The starting design is an antibody Fv set against CyaY, an iron-sulfur cluster assembly protein from Gammaproteobacteria. Its VH loops lie along an acidic helix near the target's N-terminus and reach across to the C-terminal segment, where VL makes most of its contacts. All structures and binding effects here are computed predictions, with nothing measured.

The target sequence is: MNNAEYIEIAEALYEVIEDTLDNWSEPNGVALDYENASGVLTIDCEDTNTQVIISRQQATHQIWVAAKSGGFHLVHDDKVWRCTKTDETLGELLSRTCTEQSSADVSFHHVDNVMDD

The starting design is: VH: DVQLQESGPSLVKPSQTLSLTCSVTGDSVKKRPWSWIRKFPGNRLEYMGYVLNPRYYHYNPSLKSRISITRDTSKNQYYLDLNSVTTEDTATYYCANFYLAYWGQGTLVTVSA VL: DIVLTQSPATLSVTPGNSVSLSCRASQSVKNYLHWYQQKSHESPRLLIKFAKTSESGIPSRFSGSGSGTDFTLSINSVETEDFGMYFCQQDYSKPYTFGGGTKLEIK

Modelled complex:
């Protein structure tokens, strides 16, 4: 994967994550606000007053996730973003961390599903 | 408020390409995936596919070689092209957002000689 | 493809009575099951998303339940404006699919 490909994939990924958050949070009784500042996406888990932070790591072509449970590095395996430590997909990792840090089940299934063809 | 509006021909001849436009107001076509759905006579709904961008899109396998969904972000529009139509493609066509919360009014397309 | 089987195909009800509509998936869709109403000459209207979450502006007499493979849409005290078609839809697995519908009609 070259830098131009990484940027294209990462931008599409962030659009899907934000669309998921826009559709998911308040209707399901889960308070998840977010802010994207220059490729750092901060998800505010209001119920626990904690955060899940997603950042682009262009130099390594990775996505990094910082959650209460730890720091995670994900690489693209030609299909999905996969955590190097836990082998979770990004959708699975965000679902787990956001659910752990909120009052209800949260799903980011579409993060993997929309970009998987 | 998000609004979607289909436009295009109401009558298409067999073997031709059915081409429809969805005009979107109140949201950005480039920000999220956008869908096409059709409803056949007899109340059967079929999800046709979505477009996120030129790299990321999905077409129902039943339509794979015949369907194309594209977008023009400068016009805030996205498009359905269905090639080689037959009378079996007679349906009401809807554009909708990805989560199918906002639908166009629908446009009936009849495929007939 | 995930097949969504709706039953009954037609449900006749007197206004004021309560009804339940069934949707069964051929494999688990978790809570990625959504309910729509479509009246004659109208576009589908989203009622319930993620199995049990009401869309904004939907009357409280509509409610959803279930997870996995078995889902129910309940309409408490049916009103005359509720008659029409009801569809379930899954977006868990591609291709995304709709159920065959239940027609709710006046008895």
């Amino acid at each position: 994967m070259n830098n131009a490909e990484y940027i294209e994939i990462a931008e599409a990924l962030y659009e899907v994550i934000e669309d998921t958050l826009d559709n998911w949070s308040e209707p399901n009784g889960v308070a998840l606000d977010y802010e994207n500042a220059s490729g750092v996406l901060t998800i505010d888990c209001e119920d626990t007053n904690t955060q899940v932070i997603i950042s682009r790591q262009q130099a390594t072509h990775q996505i990094w996730v910082a959650a209460k449970s730890g720091g995670f590095h994900l690489v693209h395996d030609d299909k999905v973003w996969r955590c190097t430590k836990t082998d979770e997909t990004l959708g699975e990792l965000l679902s787990r961390t956001c659910t752990e840090q909120s009052s209800a089940d949260v799903s980011f299934h579409h993060v993997d599903n929309v970009m998987d063809d | 408020d998000v609004q979607l509006q289909e436009s295009g021909p109401s009558l298409v001849k067999p073997s031709q390409t059915l081409s429809l436009t969805c005009s979107v107001t109140g949201d950005s076509v480039k920000k999220r995936p956008w869908s096409w759905i059709r409803k056949f006579p007899g109340n059967r709904l079929e999800y046709m596919g979505y477009v996120l961008n030129p790299r990321y899109y999905h077409y129902n396998p039943s339509l794979k070689s015949r369907i194309s969904i594209t977008r023009d972000t400068s016009k805030n529009q996205y498009y359905l092209d269905l090639n080689s139509v037959t009378t079996e493609d007679t349906a009401t066509y809807y554009c909708a957002n990805f989560y199918l919360a906002y639908w166009g009014q629908g446009t009936l397309v009849t495929v007939s000689a | 493809d995930i097949v969504l089987t709706q039953s009954p195909a037609t449900l006749s009800v007197t206004p004021g009575n309560s009804v339940s509509l069934s949707c069964r998936a051929s494999q688990s869709v978790k809570n990625y099951l959504h309910w729509y109403q479509q009246k004659s000459h109208e576009s589908p209207r989203l009622l319930i998303k993620f199995a049990k979450t009401s869309e904004s502006g939907i009357p409280s007499r509509f409610s959803g339940s279930g997870s996995g493979t078995d889902f129910t849409l309940s309409i408490n005290s049916v009103e005359t404006e509720d008659f029409g078609m009801y569809f379930c839809q899954q977006d868990y697995s591609k291709p995304y699919t709709f159920g065959g519908g239940t027609k709710l009609e006046i008895k």

Numbering runs sequentially along each chain. Binder residues carry VH or VL, and unprefixed residues belong to the target. On the acidic helix, VH R32 forms salt bridges with D19 and D22, and VH R55 pairs with E8. VH Y50, VH F98 and VH Y99 gather around V114 and H110, while CDR-L3 meets H109, H110 and N113. Each round modifies the parent sequence, meaning the best design so far.

What does VH Y99P, in CDR-H3, do to the starting design? It makes a far poorer predicted binder. The tyrosine rests against D19, N23 and H110, bridging the acidic helix and the C-terminal segment, whereas proline reaches only N23. Losing that span probably explains the drop, although proline may also distort the loop.

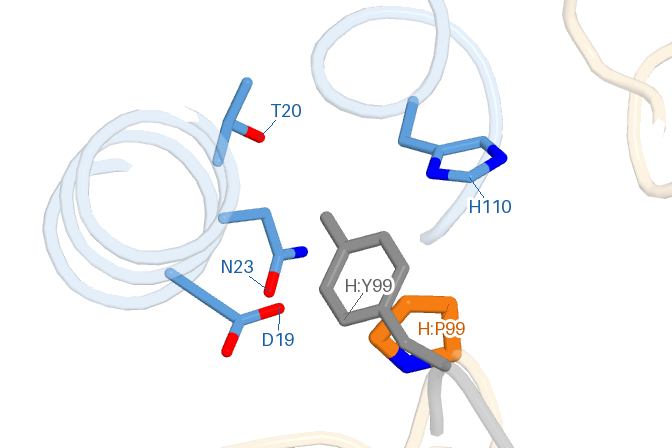
VH Y99P is shown near D19, T20, N23 and H110, with the old side chain gray, the new one orange and target residues blue. In every panel, a dashed line is a polar contact in that particular model; the discussion ignores those that don't recur across predictions.

How does VL Y96L, in CDR-L3, compare with the parent sequence? It scores far below. Tyrosine makes a hydrogen bond to N113 that a leucine side chain cannot supply. The variant has no reliable placement on the target, so either the missing hydroxyl or the missing ring could be responsible.

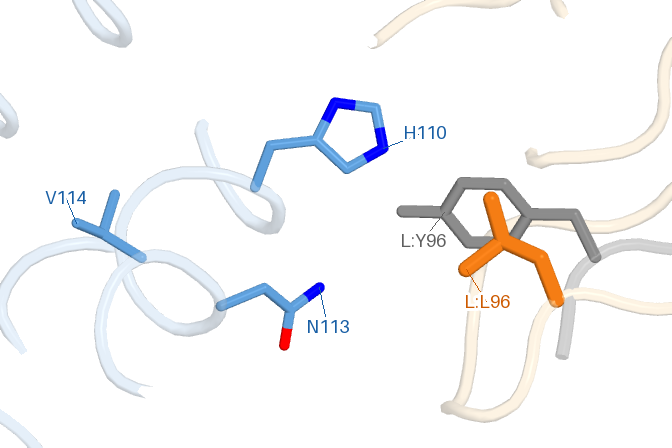
VL Y96L is shown with target H110, N113 and V114.

What happens when VL D91K and VL Y92K are made together? Predicted binding is greatly reduced. These CDR-L3 residues originally lie against H110 and H109, respectively, and hydrogen-bond to them through the binder's backbone. With the lysines, the pose becomes uncertain. Adjacent positive charges may suit this histidine patch poorly, but neither substitution can be blamed individually.

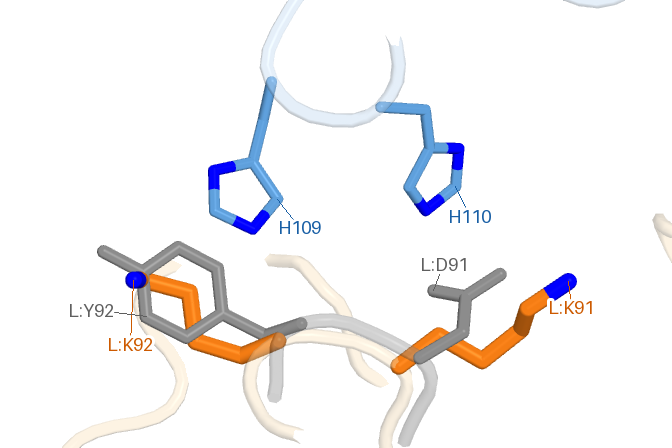
VL D91K and VL Y92K are laid onto the parent's pose beside target H109 and H110.

And if VH Y56F is combined with VL Y92E? The modelled interface improves, and both substitutions enter the parent sequence. In CDR-H2, VH F56 stays against A12 and M115 but leaves I9. VL E92 keeps the backbone hydrogen bond to H109 without the tyrosine's packing, and neighboring VL D91 loses its backbone bond to H110.

These losses do not explain a gain. Phenylalanine may better suit the nonpolar A12 and M115, or glutamate the nearby histidines, but the effects cannot be separated.

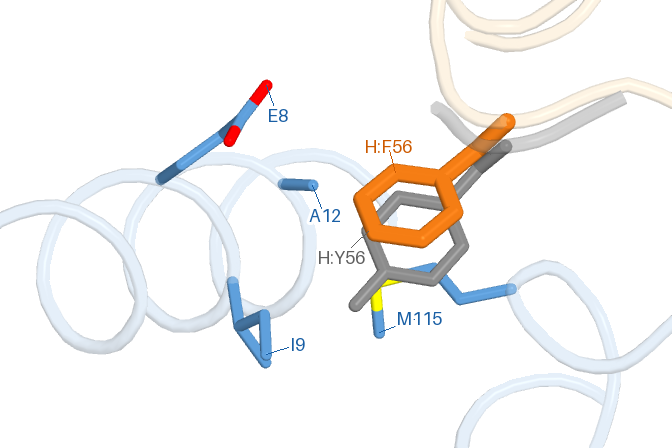
VH Y56F is shown with target E8, I9, A12 and M115.

What is the effect of VH R32H, in CDR-H1? It is predicted to weaken binding sharply. Arginine lies along D19 and forms salt bridges with D19 and D22, while the histidine variant cannot be placed with confidence. Histidine is shorter, more rigid and mostly neutral, so it probably matches this acidic stretch less well in both shape and charge.

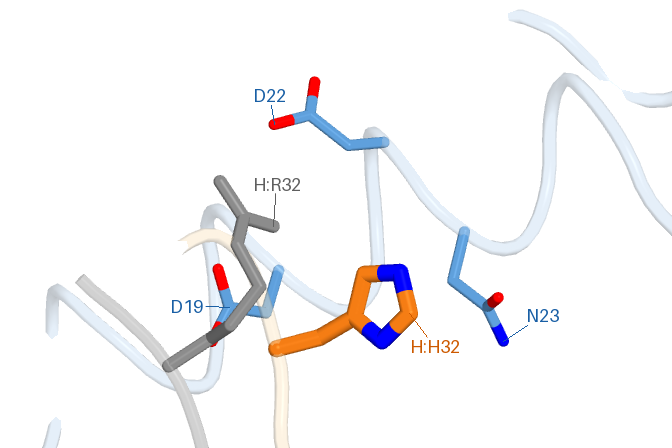
VH R32H is shown with target D19, D22 and N23.

How does the pair VH L52N and VL T53E fare? The modelled interface deteriorates severely. In the parent, VH L52 only brushes A12, E15, V16, V114 and M115, and VL T53 now just grazes W24. Such light contacts say little about why the variant lacks a dependable pose. A polar amide may be unwelcome in a largely nonpolar patch, or the added glutamate may be repelled by the acidic target.

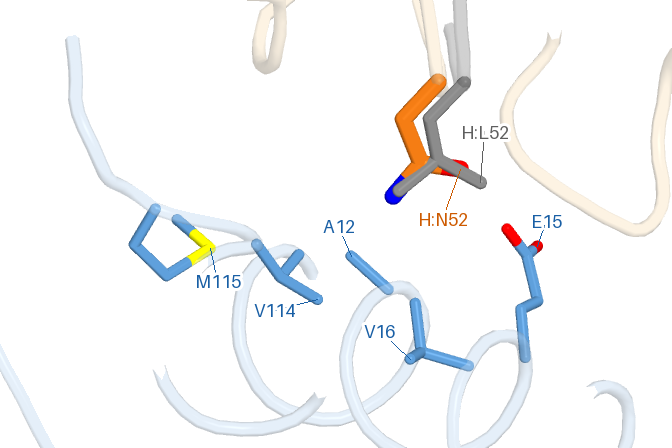
VH L52N is shown among target A12, E15, V16, V114 and M115.

What follows from VH Y99F? The result is a better predicted binder and becomes the parent sequence. Phenylalanine keeps the ring against D19, T20, N23 and H110, giving up the hydrogen bond that tyrosine makes to T20 in the preceding parent. Taken with the proline result, this suggests that the ring's span is what matters. A partly buried hydroxyl must shed water, and its hydrogen bond may not repay that cost.

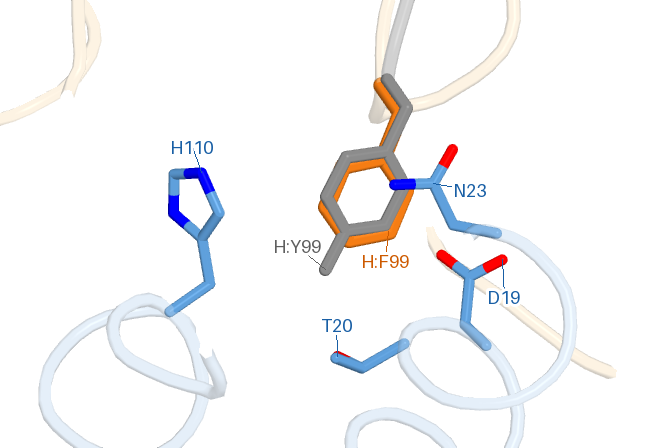
VH Y99F is shown with target D19, T20, N23 and H110.

Where does VH R32Y with VH F98E stand? It scores far below the parent sequence, and its pose is unresolved. Tyrosine cannot reproduce the arginine's salt bridges to D19 and D22, and glutamate puts a charge where the CDR-H3 phenylalanine covers H110 and V114. Both also make the binder more negative opposite an acidic helix, so either could account for the result.

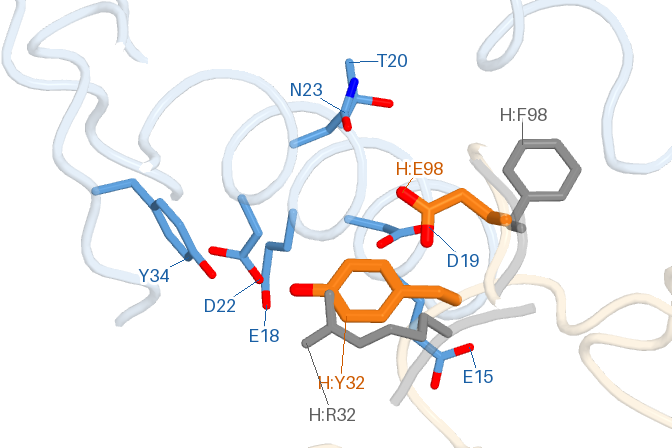
VH R32Y and VH F98E are laid onto the parent's pose near target residues including E15, D19, D22 and N23.

What does VH Y50W, in CDR-H2, change? Predicted binding is much reduced. Tyrosine presses on V114 and hydrogen-bonds to its backbone, whereas tryptophan merely skims N113. The neighbors shift too: VH F98 loses V114, while VH F56 picks up E8 and V114 and VL K94 settles against N113. The larger ring seems to upset the fit around V114 in a way that the new contacts do not repair.

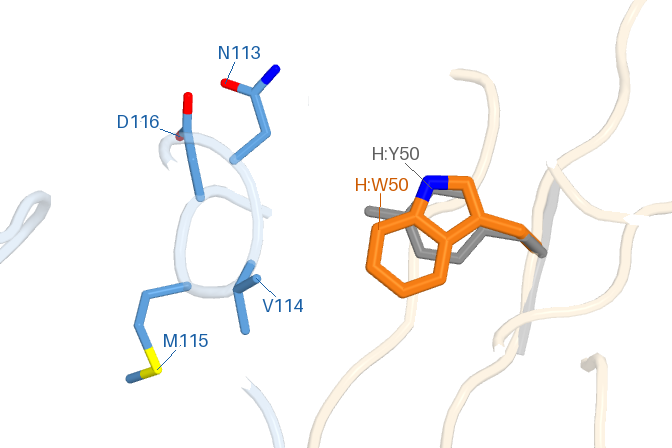
VH Y50W is shown with target N113, V114, M115 and D116.

Suppose VH F98R is paired with VL Y32T: what then? This is a much poorer predicted binder, with no trustworthy pose. In the parent, VH F98 sits on H110 and V114, and VL Y32 of CDR-L1 sits on H109. Arginine brings charge to a probably hydrophobic contact, and threonine may be too short to reach H109. The round does not reveal how the damage is shared.

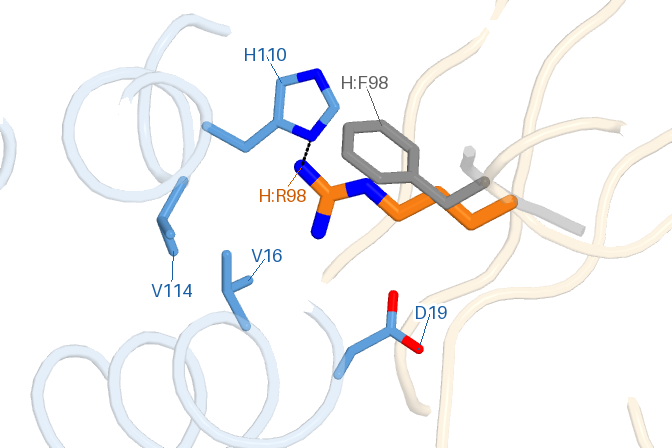
VH F98R is shown with target V16, D19, H110 and V114.

What about VL Y32H on its own? It is predicted to weaken binding greatly. The tyrosine leans on H109, and with histidine in its place the complex is no longer modelled confidently. Aromatic character alone appears insufficient here, perhaps because a smaller, more polar ring covers H109 less well.

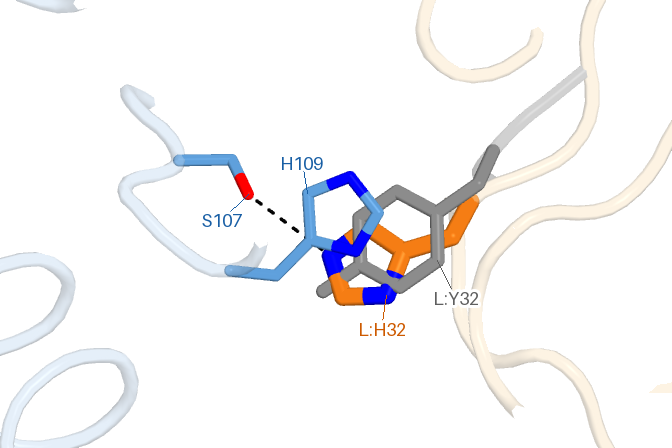
VL Y32H is shown with target S107 and H109.

How does the design respond to VH P33I together with VH A101T? Predicted binding is improved, and both are carried forward. The CDR-H1 proline only grazes D19 and V114, but isoleucine fits against V16 and V114 and makes a backbone hydrogen bond to D19. In CDR-H3, VH T101 lightly meets N23, where alanine has no stable contact.

Elsewhere, VH R32 trades D22 for E26, VH L52 closes onto V16, VL F50 gains H109, and VL K49 loses a hydrogen bond to the backbone of N23. Replacing proline frees a backbone NH and adds a branched hydrophobic side chain, a plausible source of the gain, though neither substitution is tested alone.

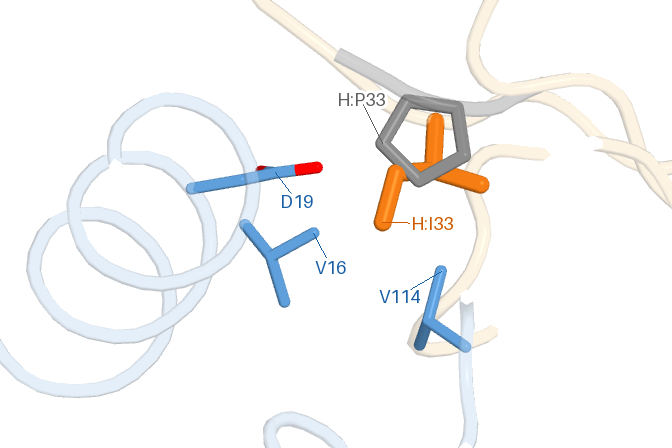
VH P33I is shown with target V16, D19 and V114.

What comes of VH K31N with VL F50Y? Predicted binding is essentially unchanged, so the parent sequence stays. VH K31 has only glancing contact with E15 and D19, and asparagine still brushes D19. In CDR-L2, tyrosine covers W24, S107 and H109 just as phenylalanine does, although VH I33 loses its packing against V114. The added hydroxyl seems to be tolerated without bringing a benefit.

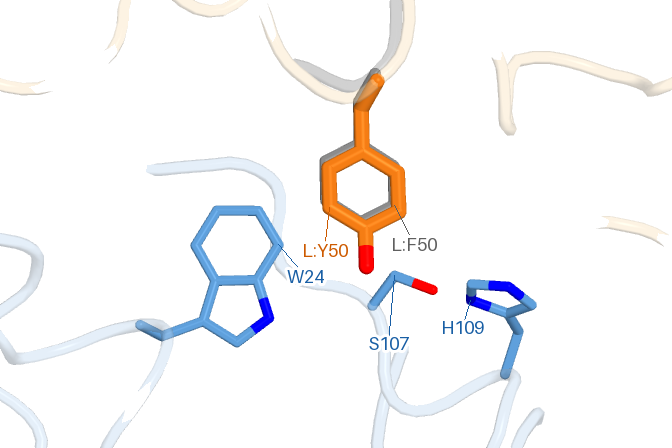
VL F50Y is shown with target W24, S107 and H109.

How does VL S93D, in CDR-L3, compare? It scores about level with the parent sequence and is not kept. Neither serine nor aspartate makes a lasting contact with the target, which probably explains why the extra charge matters so little.

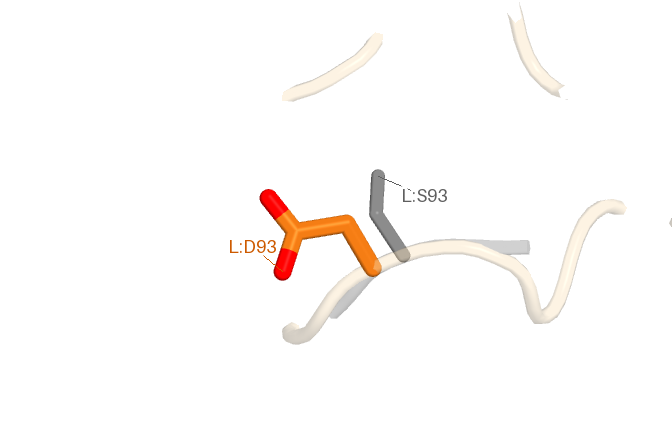
VL S93D is shown with no target residue close enough to draw.

What results from VH R55Y combined with VH F98R? The modelled interface deteriorates drastically, leaving the pose in doubt. Tyrosine cannot keep the salt bridge from VH R55 to E8, and arginine again replaces the ring on H110 and V114. Every variant with a charge at VH 98 fares badly, which suggests a need for a nonpolar side chain, but each also carries another substitution.

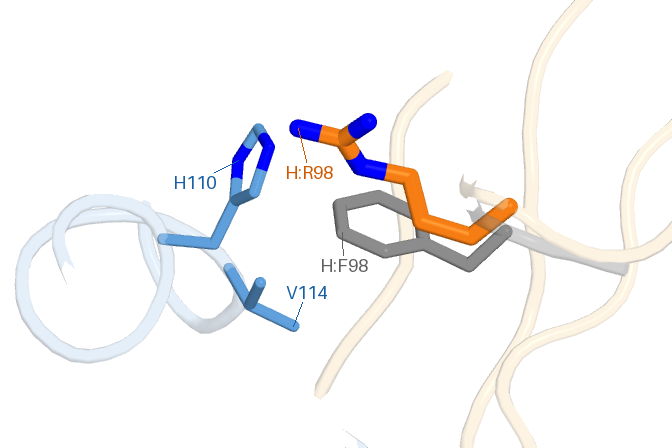
VH F98R is laid onto the parent's pose beside target H110 and V114.

What do VH R32N and VL F50L do together? They give a poorer predicted binder, and the parent sequence stands. Asparagine still touches D19 but lacks the salt bridges to D19 and E26. Leucine keeps W24 and S107 but loses H109, and VH Y102 drops a hydrogen bond to E26. Both shorter side chains appear to fit while engaging less of the target, and either may contribute to the decline.

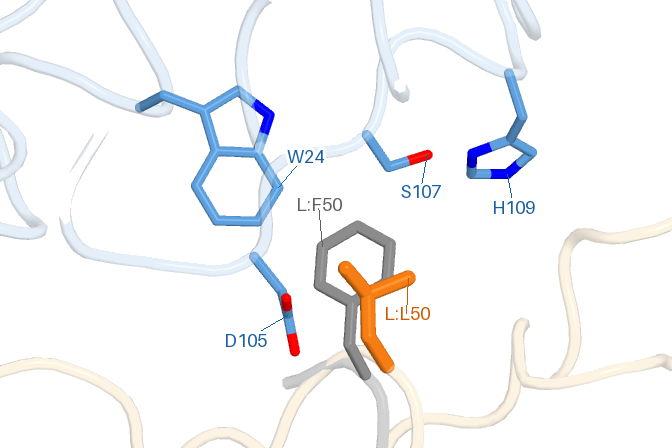
VL F50L is shown with target W24, D105, S107 and H109.

The best design overall carries VH P33I, VH Y56F, VH Y99F, VH A101T and VL Y92E. It is a far better predicted binder than the start, and its interface is modelled with confidence.

Its sequence is: VH: DVQLQESGPSLVKPSQTLSLTCSVTGDSVKKRIWSWIRKFPGNRLEYMGYVLNPRFYHYNPSLKSRISITRDTSKNQYYLDLNSVTTEDTATYYCANFFLTYWGQGTLVTVSA VL: DIVLTQSPATLSVTPGNSVSLSCRASQSVKNYLHWYQQKSHESPRLLIKFAKTSESGIPSRFSGSGSGTDFTLSINSVETEDFGMYFCQQDESKPYTFGGGTKLEIK

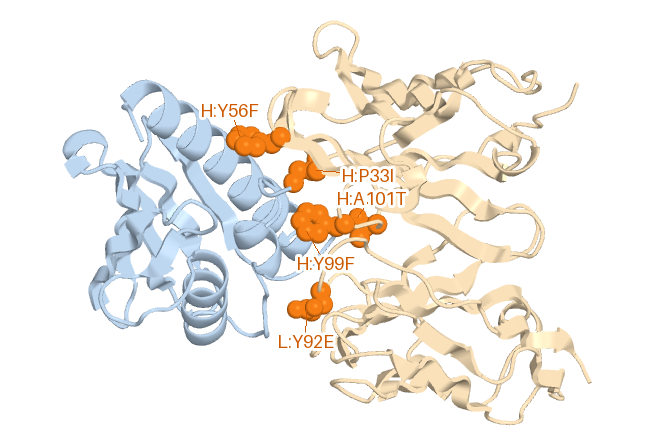
The final complex is shown with the target pale blue, the binder pale orange and the side chains that differ from the start as orange spheres.

Against this target, the predictions favor a nonpolar center with charged partners along the acidic helix. The center uses phenylalanine at VH 98 on H110 and V114, and at VH 99 between H110 and the helix. Aliphatic side chains at VH 33 and VH 52 cover V16, and phenylalanine at VH 56 meets A12 and M115. Arginine is favored at VH 32, facing D19 and E26, and is retained at VH 55 opposite E8, although that position is never tested alone.

Tyrosine is preferred at VH 50, where it hydrogen-bonds to the backbone of V114, and at VL 32 and VL 96, which end up against H109 and H110. VL D91 hydrogen-bonds to those same histidines, and VL 50 appears to accept phenylalanine or tyrosine over W24. The predictions argue against proline at VH 99, tryptophan at VH 50, histidine at VH 32, and smaller replacements for the tyrosines at VL 32 and VL 96. Less certainly, because the evidence comes from paired substitutions, they also disfavor charge at VH 98, a polar residue at VH 52, glutamate at VL 53 and lysines at VL 91 and VL 92.